Mutating an antibody Fv against Mycobacterium tuberculosis ClgR

The starting design was an antibody Fv that sat against a largely helical face of ClgR, a transcriptional regulator from Mycobacterium tuberculosis. All structures and binding changes described here were computed, not observed in experiments.

Target sequence: MAALVREVVGDVLRGARMSQGRTLREVSDSARVSLGYLSEIERGRKEPSSELLSAICTALQLPLSVVLIDAGERMARQERLARATPAGRATGATIDASTKVVIAPVVSLAVA

Starting design: VH: QVQLVQSGAEVKKPGASVKVSCKASGYTFTNHAMHWVRQAPGQGLEWMGRIIALDGSTKYAPRLQDRVTMTRDTSTSTVYMELSSLRSEDTAVYYCARDDHNSLDYWGQGTTVTVSS VL: DVVMTQSPLSLPVTLGQPASISCKSSQSIDESDDDITLNWFQQRPGQSPRRLIYEISKRDSGVPDRFSGSGSGTDFTLKISRVEAEDVGVYYCMQGSVTTLTFGQGTRLEIK

A model of the two together, with the target as the first chain:
């Protein structure tokens, strides 16, 4: 089962906030969103608008591009592992001729 | 490709100080706090404290707060842990470990500090 | 101060059989406090610790799916569905927050 983009992005934001030692309240106040709404975004339960996502990244002092690159790298790793795990493979999902595909460098493409 | 490389083993006498370094590479240094965790021989893991790489602020375990100092140098992507007034019970392996989700996703190789008279 | 209590402290297991390690917190991990986390680490003989599980049940990258975490409140469990020889080592639970991290005392897993 593929992770949703909002789930991966939310997890990236959550890790970044926690790693700065900042609370939900501190970041929600800075981004001007409610504490509960930020919590739901971090857990991947809400889809933030592009404007809100940008405001959260600004509050975290973290370029949105860095968030999108990290999210893309996580998704690429999941896609590669799904190919490379035949024993746990109750999978119908086959990534194209790229069964030998390595994780694509996300630095060249900001996709979330 | 995230790597945390620590300084080499140290042998110290009681009452001295030790300063252990941890050089980070493979990620944006200021995006992650750094923790220090120690392990006495045959014992479990003990959290010592952490430093926020972005602003240099620290939080120390209460039992150690009078003796531990953590600093960082963003230009070299390096954190330092200094423990003063060493005692024999400070003999341990000292690890740096990167914060991720209020957890520790990458660990250094460890630095053995031996305190003996 | 939070105390994390693991049981058993020593766990001999036959290869291929399941293993289960309990971790109990002296204080409930309140679900409304999004910043308190429960984590599991493995330390193989002579090595640095390695993260297995973060946020109760999220497997770290590269951790085999035979490892799973579960629990709520004060009671948490790490399960290994089929123990392999490479699983020998000491397992630690840890409660993380923005202010402190607290480890359990460790569980030594051995092949009998």
């Amino acid at each position: 089962m593929a992770a949703l983009v909002r789930e991966v992005v939310g997890d990236v934001l959550r890790g970044a906030r926690m790693s700065q030692g900042r609370t939900l309240r501190e970041v929600s106040d800075s981004a001007r969103v409610s504490l509960g709404y930020l919590s739901e975004i971090e857990r991947g339960r809400k889809e933030p608008s592009s404007e809100l996502l940008s405001a959260i990244c600004t509050a975290l002092q973290l370029p949105l591009s860095v968030v999108l690159i990290d999210a893309g790298e996580r998704m690429a790793r999941q896609e590669r592992l799904a190919r490379a795990t035949p024993a746990g493979r109750a999978t119908g999902a086959t990534i194209d001729a790229s069964t030998k595909v390595v994780i694509a460098p996300v630095v060249s493409l900001a996709v979330a | 490709q995230v790597q945390l490389v620590q300084s080499g083993a140290e042998v110290k006498k009681p009452g001295a100080s030790v300063k252990v370094s941890c050089k980070a590479s493979g990620y944006t240094f200021t995006n992650h706090a750094m923790h220090w965790v120690r392990q006495a021989p045959g014992q479990g893991l003990e959290w010592m404290g952490r430093i926020i790489a972005l602003d240099g602020s620290t939080k120390y375990a209460p039992r150690l707060q009078d003796r531990v100092t953590m600093t960082r140098d963003t230009s070299t992507s390096t954190v330092y842990m200094e423990l003063s007034s060493l005692r024999s019970e400070d003999t341990a392996v000292y690890y740096c470990a990167r914060d991720d989700h209020n957890s520790l996703d990458y660990w250094g190789q460890g630095t053995t500090v031996t305190v003996s008279s | 101060d939070v105390v994390m209590t693991q049981s058993p402290l020593s766990l001999p297991v036959t290869l291929g059989q399941p293993a289960s390690i309990s971790c109990k917190s002296s204080q409930s991990i309140d679900e409304s406090d999004d910043d308190i986390t429960l984590n599991w680490f493995q330390q193989r003989p002579g090595q640095s610790p390695r993260r297995l599980i973060y946020e109760i049940s999220k497997r770290d990258s590269g951790v085999p799916d035979r490892f799973s975490g579960s629990g709520s409140g004060t009671d948490f469990t790490l399960k290994i569905s089929r123990v392999e020889a490479e699983d020998v080592g000491v397992y630690y639970c840890m409660q993380g927050s923005v202010t402190t991290l607290t480890f359990g005392q460790g569980t030594r897993l051995e092949i009998k």

Residues are numbered sequentially along each chain, not by an antibody scheme. Heavy-chain Ala33 and Asp99 hydrogen-bonded to target Ser19, while heavy-chain His101 lay along the same helix, between target Asp11 and Met18. Light-chain Asp34, Asp35 and Glu55 formed salt bridges with target Arg43, Arg17 and Arg14, respectively, and light-chain Lys58 paired with target Asp11. This design was the first incumbent, the best so far, on which each trial was built and against which it was judged.

Trial 1 combined heavy-chain Leu54Asn with light-chain Asp35Tyr. The leucine had grazed target Gln20 and Gln61, and the aspartate had paired with Arg17 and rested on Met18. Predicted engagement of the target waned sharply. The asparagine brushed target Gln61 and Leu62, the tyrosine lay against Thr23, and the Fv shifted, losing hydrogen bonds to Ser19. Removing the salt bridge may have contributed, though neither mutation was isolated.

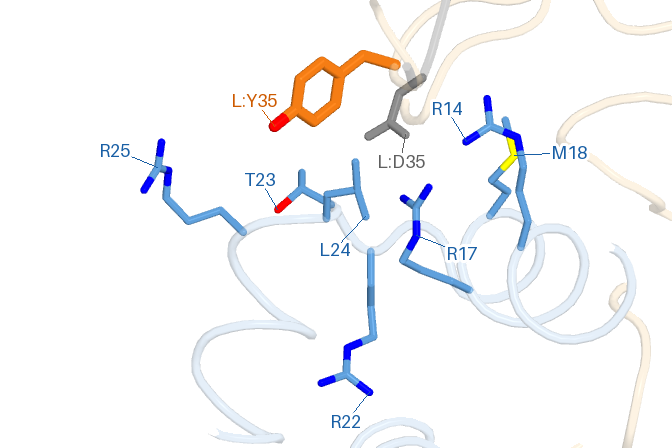
Light-chain Asp35Tyr, with the old side chain gray, the new one orange, and target residues including Arg17, Met18 and Thr23 blue. Dashes in these pictures mark polar contacts in a single prediction; the text goes by what most predictions agree on, which may be fewer bonds.

Trial 2 joined heavy-chain His101Lys to light-chain Asp35Tyr/Thr37Leu. The histidine had hydrogen-bonded to target Asp11, the aspartate had paired with Arg17, and the threonine had skimmed Met18. The variant was predicted to lose much of its affinity. No reliable binding arrangement emerged, so contacts could not explain the loss.

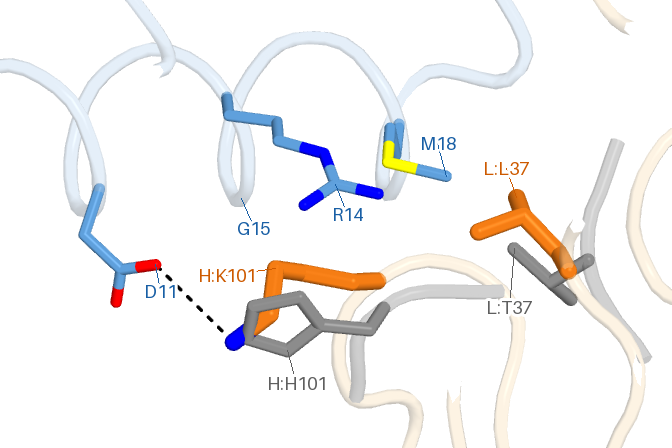
Heavy-chain His101Lys and light-chain Thr37Leu near target Asp11 and Met18, with the old binder overlaid on the new pose.

Trial 3 made heavy-chain His32Asn and light-chain Asp35Val/Glu55Lys. The histidine had just reached target Ser19, while the acids had paired with Arg17 and Arg14. The change badly hurt computed binding, and the pose was uncertain. Removing one negative charge and reversing another plausibly suited these arginines poorly.

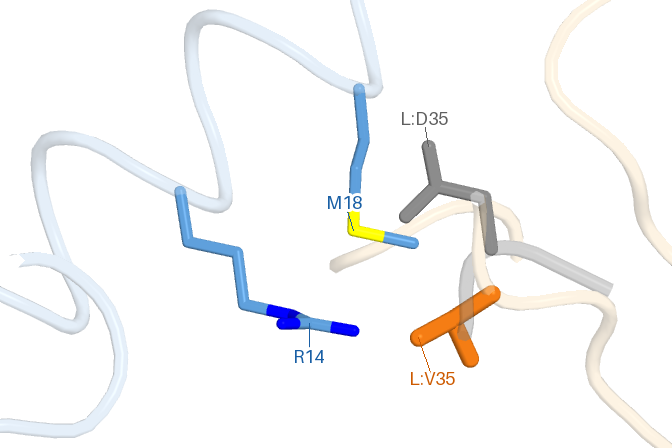
Light-chain Asp35Val near target Arg14 and Met18, with the old binder overlaid on the new pose.

Trial 4, heavy-chain Ile52Phe, replaced a CDR-H2 residue that rested against target Gln20. Predicted binding was probably impaired. The ring covered target Gln20 and Gly21, but heavy-chain Asp99 lost packing and a hydrogen bond at target Ser19. The added bulk may have disturbed that neighboring fit.

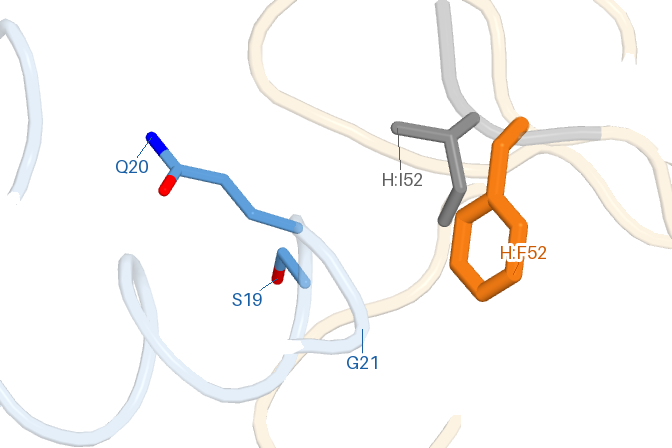
Heavy-chain Ile52Phe with target Ser19, Gln20 and Gly21.

Trial 5 combined heavy-chain His101Tyr with light-chain Asp34Glu/Asp35Gln, replacing partners of target Asp11, Arg43 and Arg17. The variant was predicted to bind about equally well. Its pose was different: the tyrosine hydrogen-bonded to target Arg14 and Glu42, the glutamine bonded to Ser39, and the glutamate grazed Leu35. These contacts apparently made up for the old ones, but the incumbent stayed.

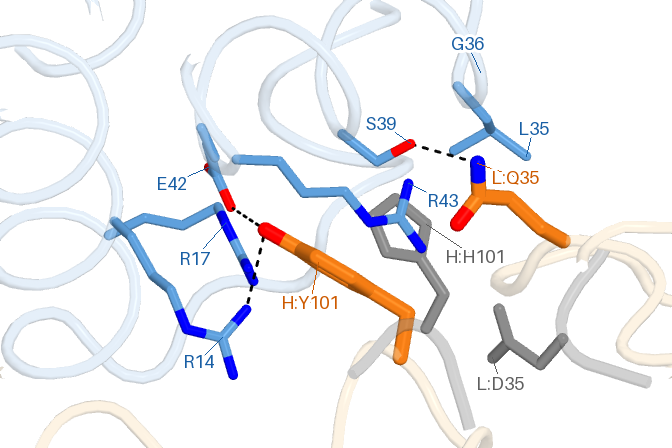
Heavy-chain His101Tyr and light-chain Asp35Gln near target Arg14, Ser39 and Glu42, with the old binder overlaid on the new pose.

Trial 6 made heavy-chain Leu54Asn and light-chain Asp35Met/Ser61Gln. The leucine had skimmed target Gln20 and Gln61, the aspartate had held Arg17, and the serine had just reached Arg77. Modelled engagement probably waned. The asparagine brushed target Gln61, the methionine met Thr23, and the glutamine hydrogen-bonded to Arg77. Although light-chain Asp34 took over target Arg17, backbone hydrogen bonds to target Ser19 disappeared, perhaps outweighing the gains.

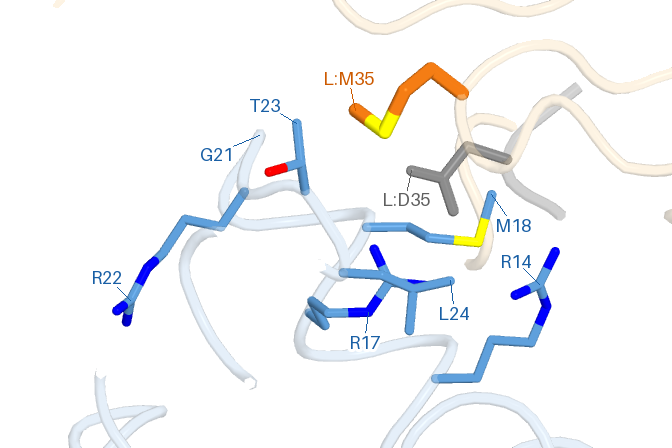
Light-chain Asp35Met with target Arg17, Met18 and Thr23.

Trial 7 tested heavy-chain His101Tyr alone, replacing the ring that bonded to target Asp11 and lay over Arg14, Gly15 and Met18. A large loss of affinity was predicted. There was no dependable pose to explain it, but the contrast with trial 5 suggested that this tyrosine's effect depended on the residues accompanying it.

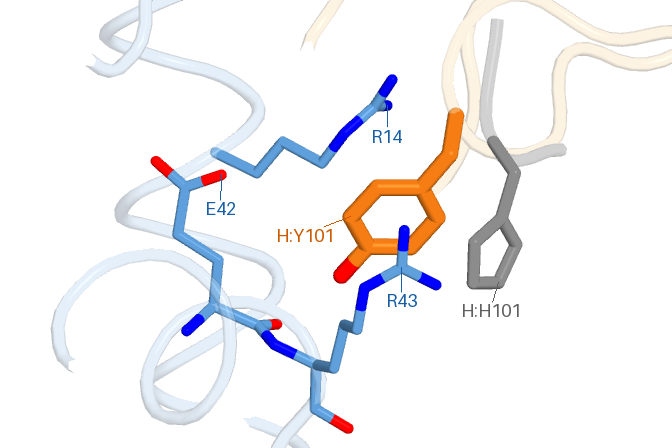
Heavy-chain His101Tyr near target Arg14, Glu42 and Arg43, with the old binder overlaid on the new pose.

Trial 8 paired heavy-chain His101Trp with light-chain Asp34Glu. The histidine had bonded to target Asp11, and the aspartate had contacted Arg14, Leu24, Ser39 and Arg43. The change severely hurt predicted binding, and the Fv could not be placed with confidence. Both side chains grew, so crowding was one possible cause.

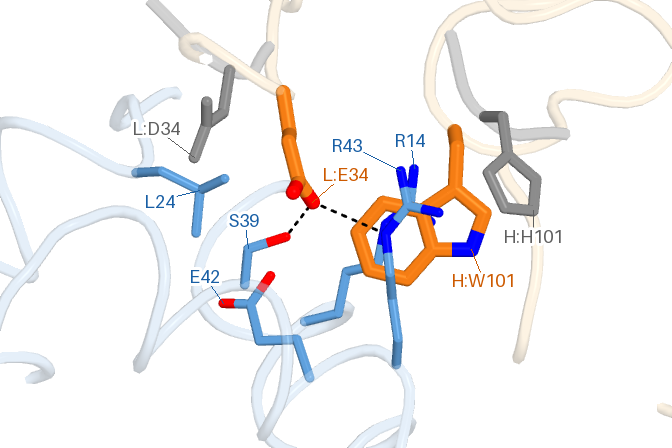
Heavy-chain His101Trp and light-chain Asp34Glu near target Arg14, Ser39 and Arg43, with the old binder overlaid on the new pose.

Trial 9 joined heavy-chain Ile52His/His101Leu to light-chain Lys58Leu. The isoleucine had touched target Gln20, and the other two residues had held Asp11. Computed binding was impaired. In a shifted pose, heavy-chain His52 hydrogen-bonded to target Ser19, but the original bonds there were lost. The heavy-chain leucine kept the helix packing, while the light-chain leucine found no lasting contact. Leucine side chains cannot bond to a carboxylate, so neglecting target Asp11 may have been costly.

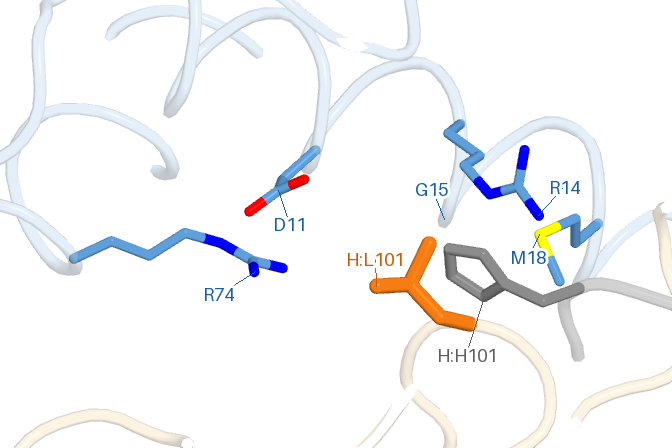
Heavy-chain His101Leu with target Asp11, Arg14, Gly15 and Met18.

Trial 10, heavy-chain Ala33Leu, changed a CDR-H1 residue whose backbone hydrogen-bonded to target Ser19. The variant was predicted to bind far worse and had no well-defined pose. Such a close backbone approach likely left little room for leucine.

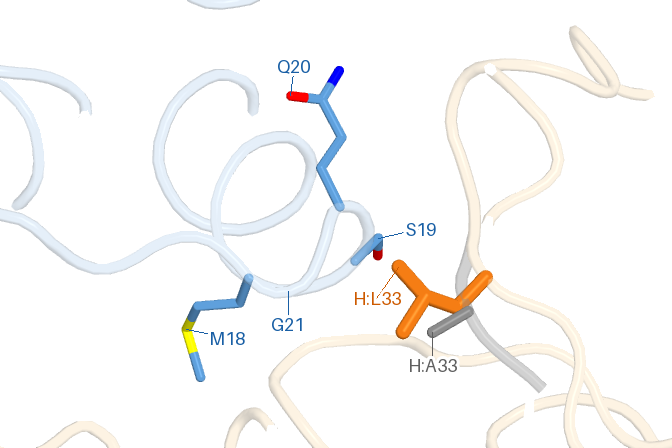
Heavy-chain Ala33Leu with target Met18, Ser19, Gln20 and Gly21.

Trial 11, light-chain Asp35Glu, lengthened the acid that paired with target Arg17 and lay against Met18. Predicted engagement waned greatly, leaving no trustworthy pose. Because the charge was unchanged, the reach and geometry of aspartate seemed to matter in the starting arrangement.

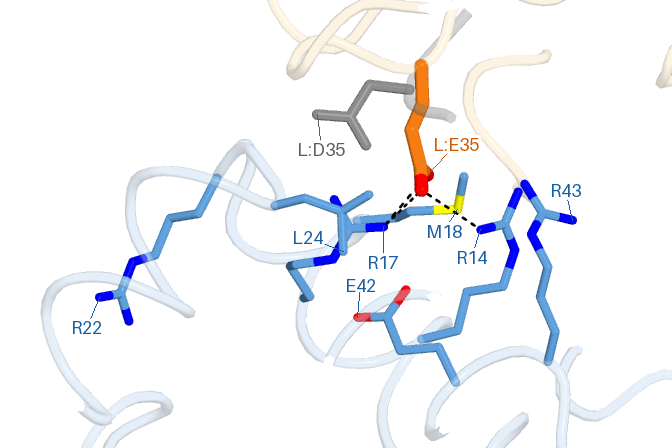
Light-chain Asp35Glu with target Arg14, Arg17, Met18 and Arg43.

Trial 12 made heavy-chain His101Arg/Asn102Gly and light-chain Leu38Phe. The histidine had bonded to target Asp11, the asparagine had rested on Met18, and the leucine had lacked a stable contact. The variant was predicted to keep roughly the incumbent's affinity and was not adopted. The arginine formed a salt bridge with target Asp11, the glycine scarcely reached Met18, and the phenylalanine found no partner. The new charge pair may have offset lost packing.

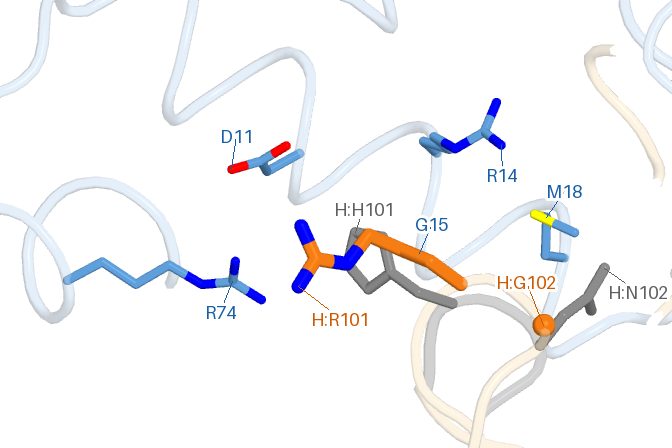
Heavy-chain His101Arg/Asn102Gly with target Asp11, Arg14 and Met18.

Trial 13 paired heavy-chain Leu54Tyr with light-chain Glu31Tyr. The leucine had lightly touched target Gln20 and Gln61, and the glutamate Arg43. The change hurt modelled binding. The heavy-chain tyrosine bonded to the backbone of target Gln61 and lay along Gln61 to Pro63, while the light-chain tyrosine made no consistent contact. The Fv shifted and lost hydrogen bonds to target Ser19, which may have cost more than the new packing supplied.

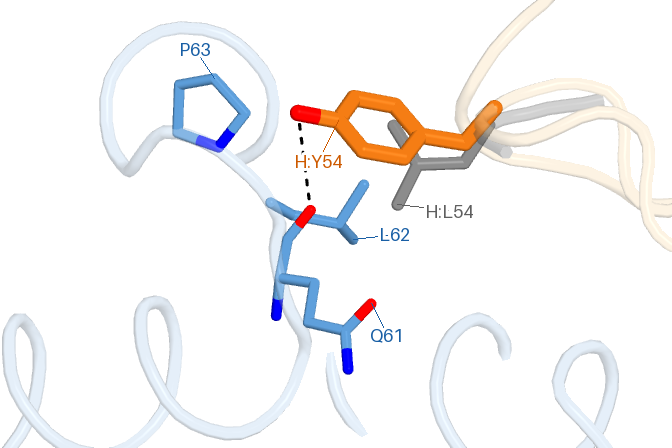
Heavy-chain Leu54Tyr near target Gln61, Leu62 and Pro63, with the old binder overlaid on the new pose.

Trial 14, heavy-chain Ala53Pro, altered a residue with no persistent target contact. Predicted binding was impaired. Proline made none either, yet the pose moved, heavy-chain Ile52 left target Gln20, and heavy-chain Asp99 lost its bonds to target Ser19. Proline restricts the backbone and may have reshaped CDR-H2.

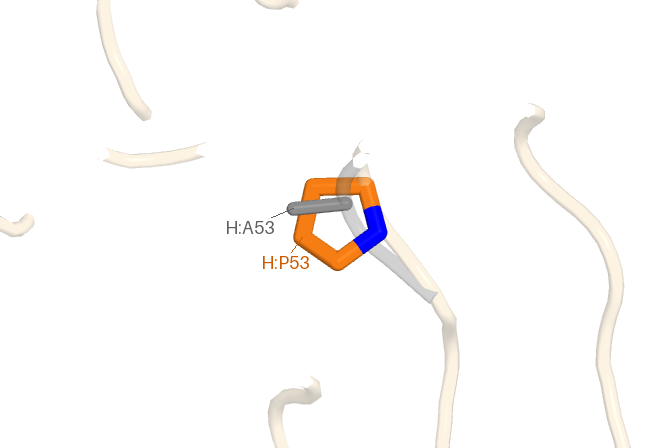
Heavy-chain Ala53Pro, with the old binder overlaid on the new pose and no target residue near enough to draw.

Trial 15, light-chain Asp35Thr, put a neutral residue in place of the acid touching target Arg17 and Met18. By prediction, the variant probably bound worse. Threonine only grazed target Thr23, and heavy-chain Ala33 lost its bond to the backbone of target Ser19. The missing salt bridge had likely helped position the Fv.

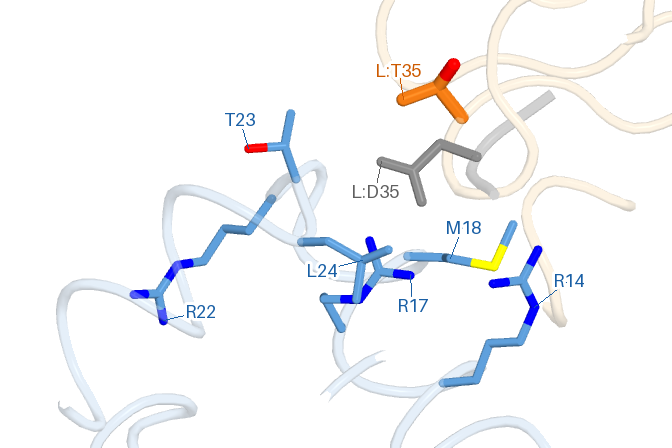
Light-chain Asp35Thr with target Arg17, Met18 and Thr23.

Trial 16, heavy-chain Leu54Arg, replaced the leucine that skimmed target Gln20 and Gln61. Predicted engagement intensified greatly, and the variant became the incumbent. Arginine lay against target Gln61 and hydrogen-bonded to it. Heavy-chain His32 settled onto target Ser19, although heavy-chain Asp99 lost a bond there and heavy-chain Ile52 left target Gln20. A long, flexible donor could apparently reach Gln61 without the displacement seen in the tyrosine-containing variant.

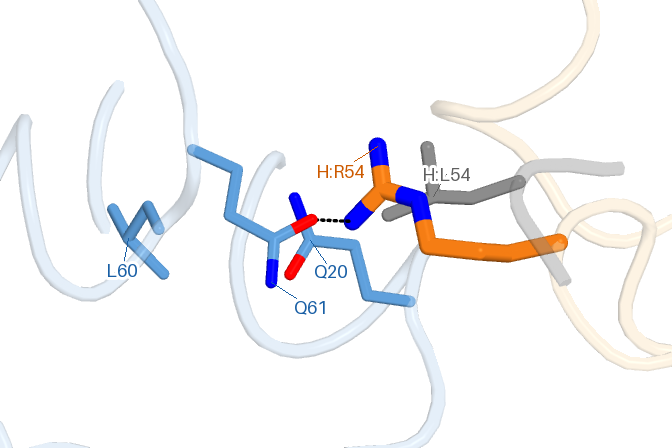
Heavy-chain Leu54Arg with target Gln20, Leu60 and Gln61.

Trial 17 added heavy-chain His101Lys to this incumbent, whose histidine hydrogen-bonded to target Asp11 and the Gly15 backbone. The variant was expected to keep about the same affinity and was not carried forward. In a shifted pose, lysine lay over target Gly15 and Met18, close to the like-charged Arg74, and its backbone bonded to Ser19. Light-chain Lys58 lost target Asp11, while heavy-chain Arg54 gained a bond to target Gln20. Gains and losses seemed to cancel.

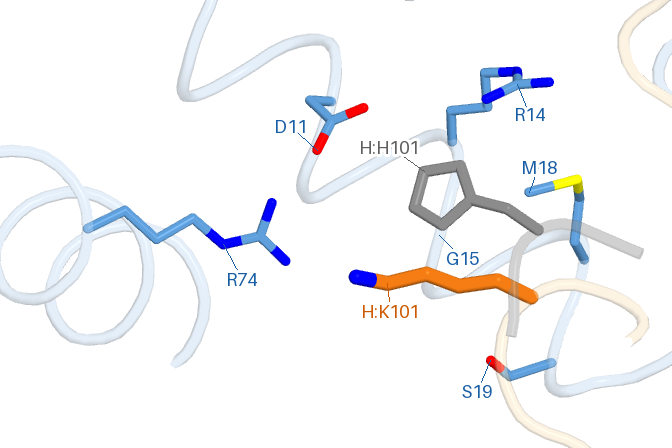
Heavy-chain His101Lys with target Asp11, Gly15, Ser19 and Arg74.

Trial 18 combined heavy-chain Asp99Thr/His101Tyr with light-chain Val98His. The old residues had, respectively, bonded to target Ser19, bonded to Asp11 and Gly15, and brushed Gly21. The change slightly helped predicted binding, and all three mutations entered the incumbent. Threonine kept the packing against target Ser19, tyrosine hydrogen-bonded to Asp11, Arg74 and, through its backbone, Ser19, and the new histidine met Thr23. These contacts may have supplied the gain, but no single mutation could be credited, especially given trial 7.

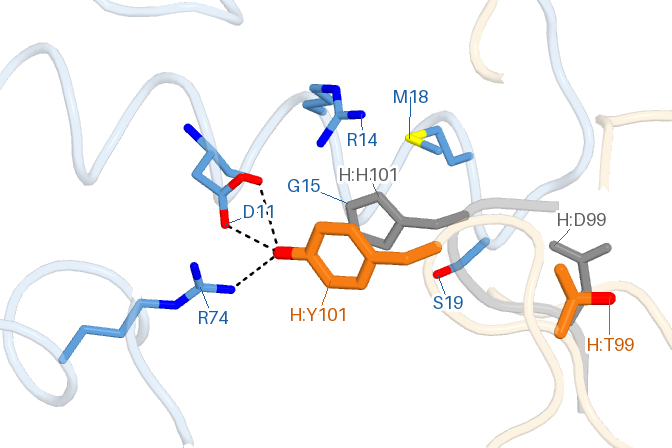
Heavy-chain Asp99Thr/His101Tyr with target Asp11, Ser19 and Arg74.

Trial 19 paired heavy-chain Tyr101Arg with light-chain Ser32Glu. The tyrosine had bonded to target Asp11, Ser19 and Arg74, whereas the serine had no regular partner. Computed binding improved, making this variant the incumbent. The pose shifted, arginine formed a salt bridge with target Asp11, and the glutamate's backbone bonded to Arg43. Light-chain Glu55 and Lys58 also escaped nearby like charges. Together these changes plausibly outweighed placing the new arginine near target Arg14 and Arg74.

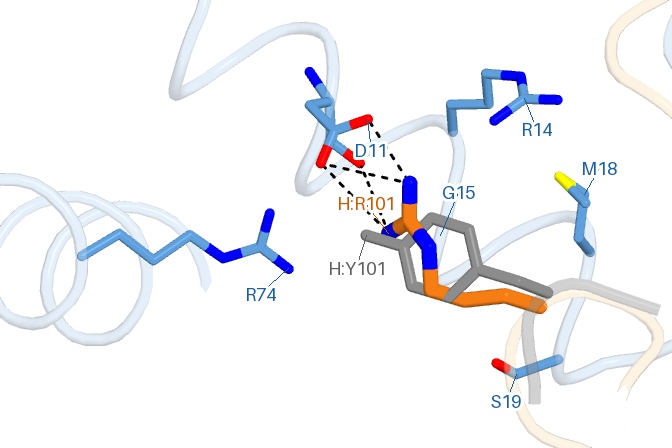
Heavy-chain Tyr101Arg with target Asp11, Arg14, Ser19 and Arg74.

The best design overall carried heavy-chain Leu54Arg/Asp99Thr/His101Arg and light-chain Ser32Glu/Val98His. It was predicted to bind far better than the start, with a confidently modelled interface.

Final design: VH: QVQLVQSGAEVKKPGASVKVSCKASGYTFTNHAMHWVRQAPGQGLEWMGRIIARDGSTKYAPRLQDRVTMTRDTSTSTVYMELSSLRSEDTAVYYCARTDRNSLDYWGQGTTVTVSS VL: DVVMTQSPLSLPVTLGQPASISCKSSQSIDEEDDDITLNWFQQRPGQSPRRLIYEISKRDSGVPDRFSGSGSGTDFTLKISRVEAEDVGVYYCMQGSHTTLTFGQGTRLEIK

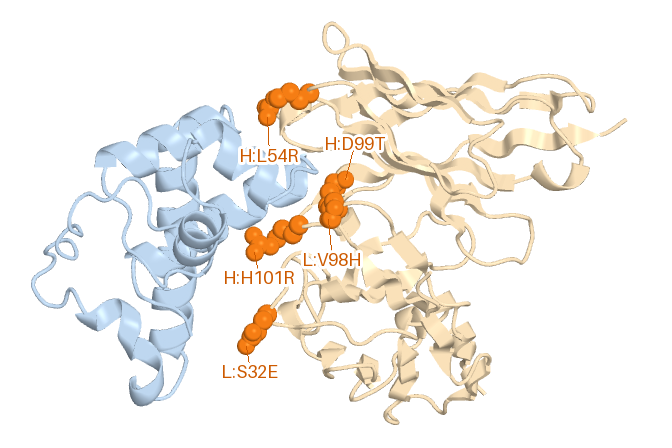
The whole final complex, with the target pale blue, the binder pale orange, and side chains differing from the start as orange spheres.

Taken together, the predictions favored a binder that kept heavy-chain residues 31 to 33 close to target Ser19 and Gln20, with a small alanine at 33. At heavy-chain 54 they favored arginine reaching target Leu60 and Gln61, the only gain traced to a single mutation. Heavy-chain 101 was best served by a hydrogen-bond donor facing target Asp11, ultimately arginine, though the result depended on the surrounding sequence. Heavy-chain Thr99 and light-chain Glu32 and His98 were supported only in combinations.

On the light chain, the predictions favored Asp34, Asp35 and Glu55 facing the patch formed by target Arg14, Arg17 and Arg43. Even glutamate failed to substitute for Asp35, and the only replacement that broke even came with other mutations and a different pose. The predictions argued against stripping these acids, adding bulk at heavy-chain 33 or probably 52, putting proline at heavy-chain 53, and gaining peripheral contacts at the expense of the backbone pairing with target Ser19.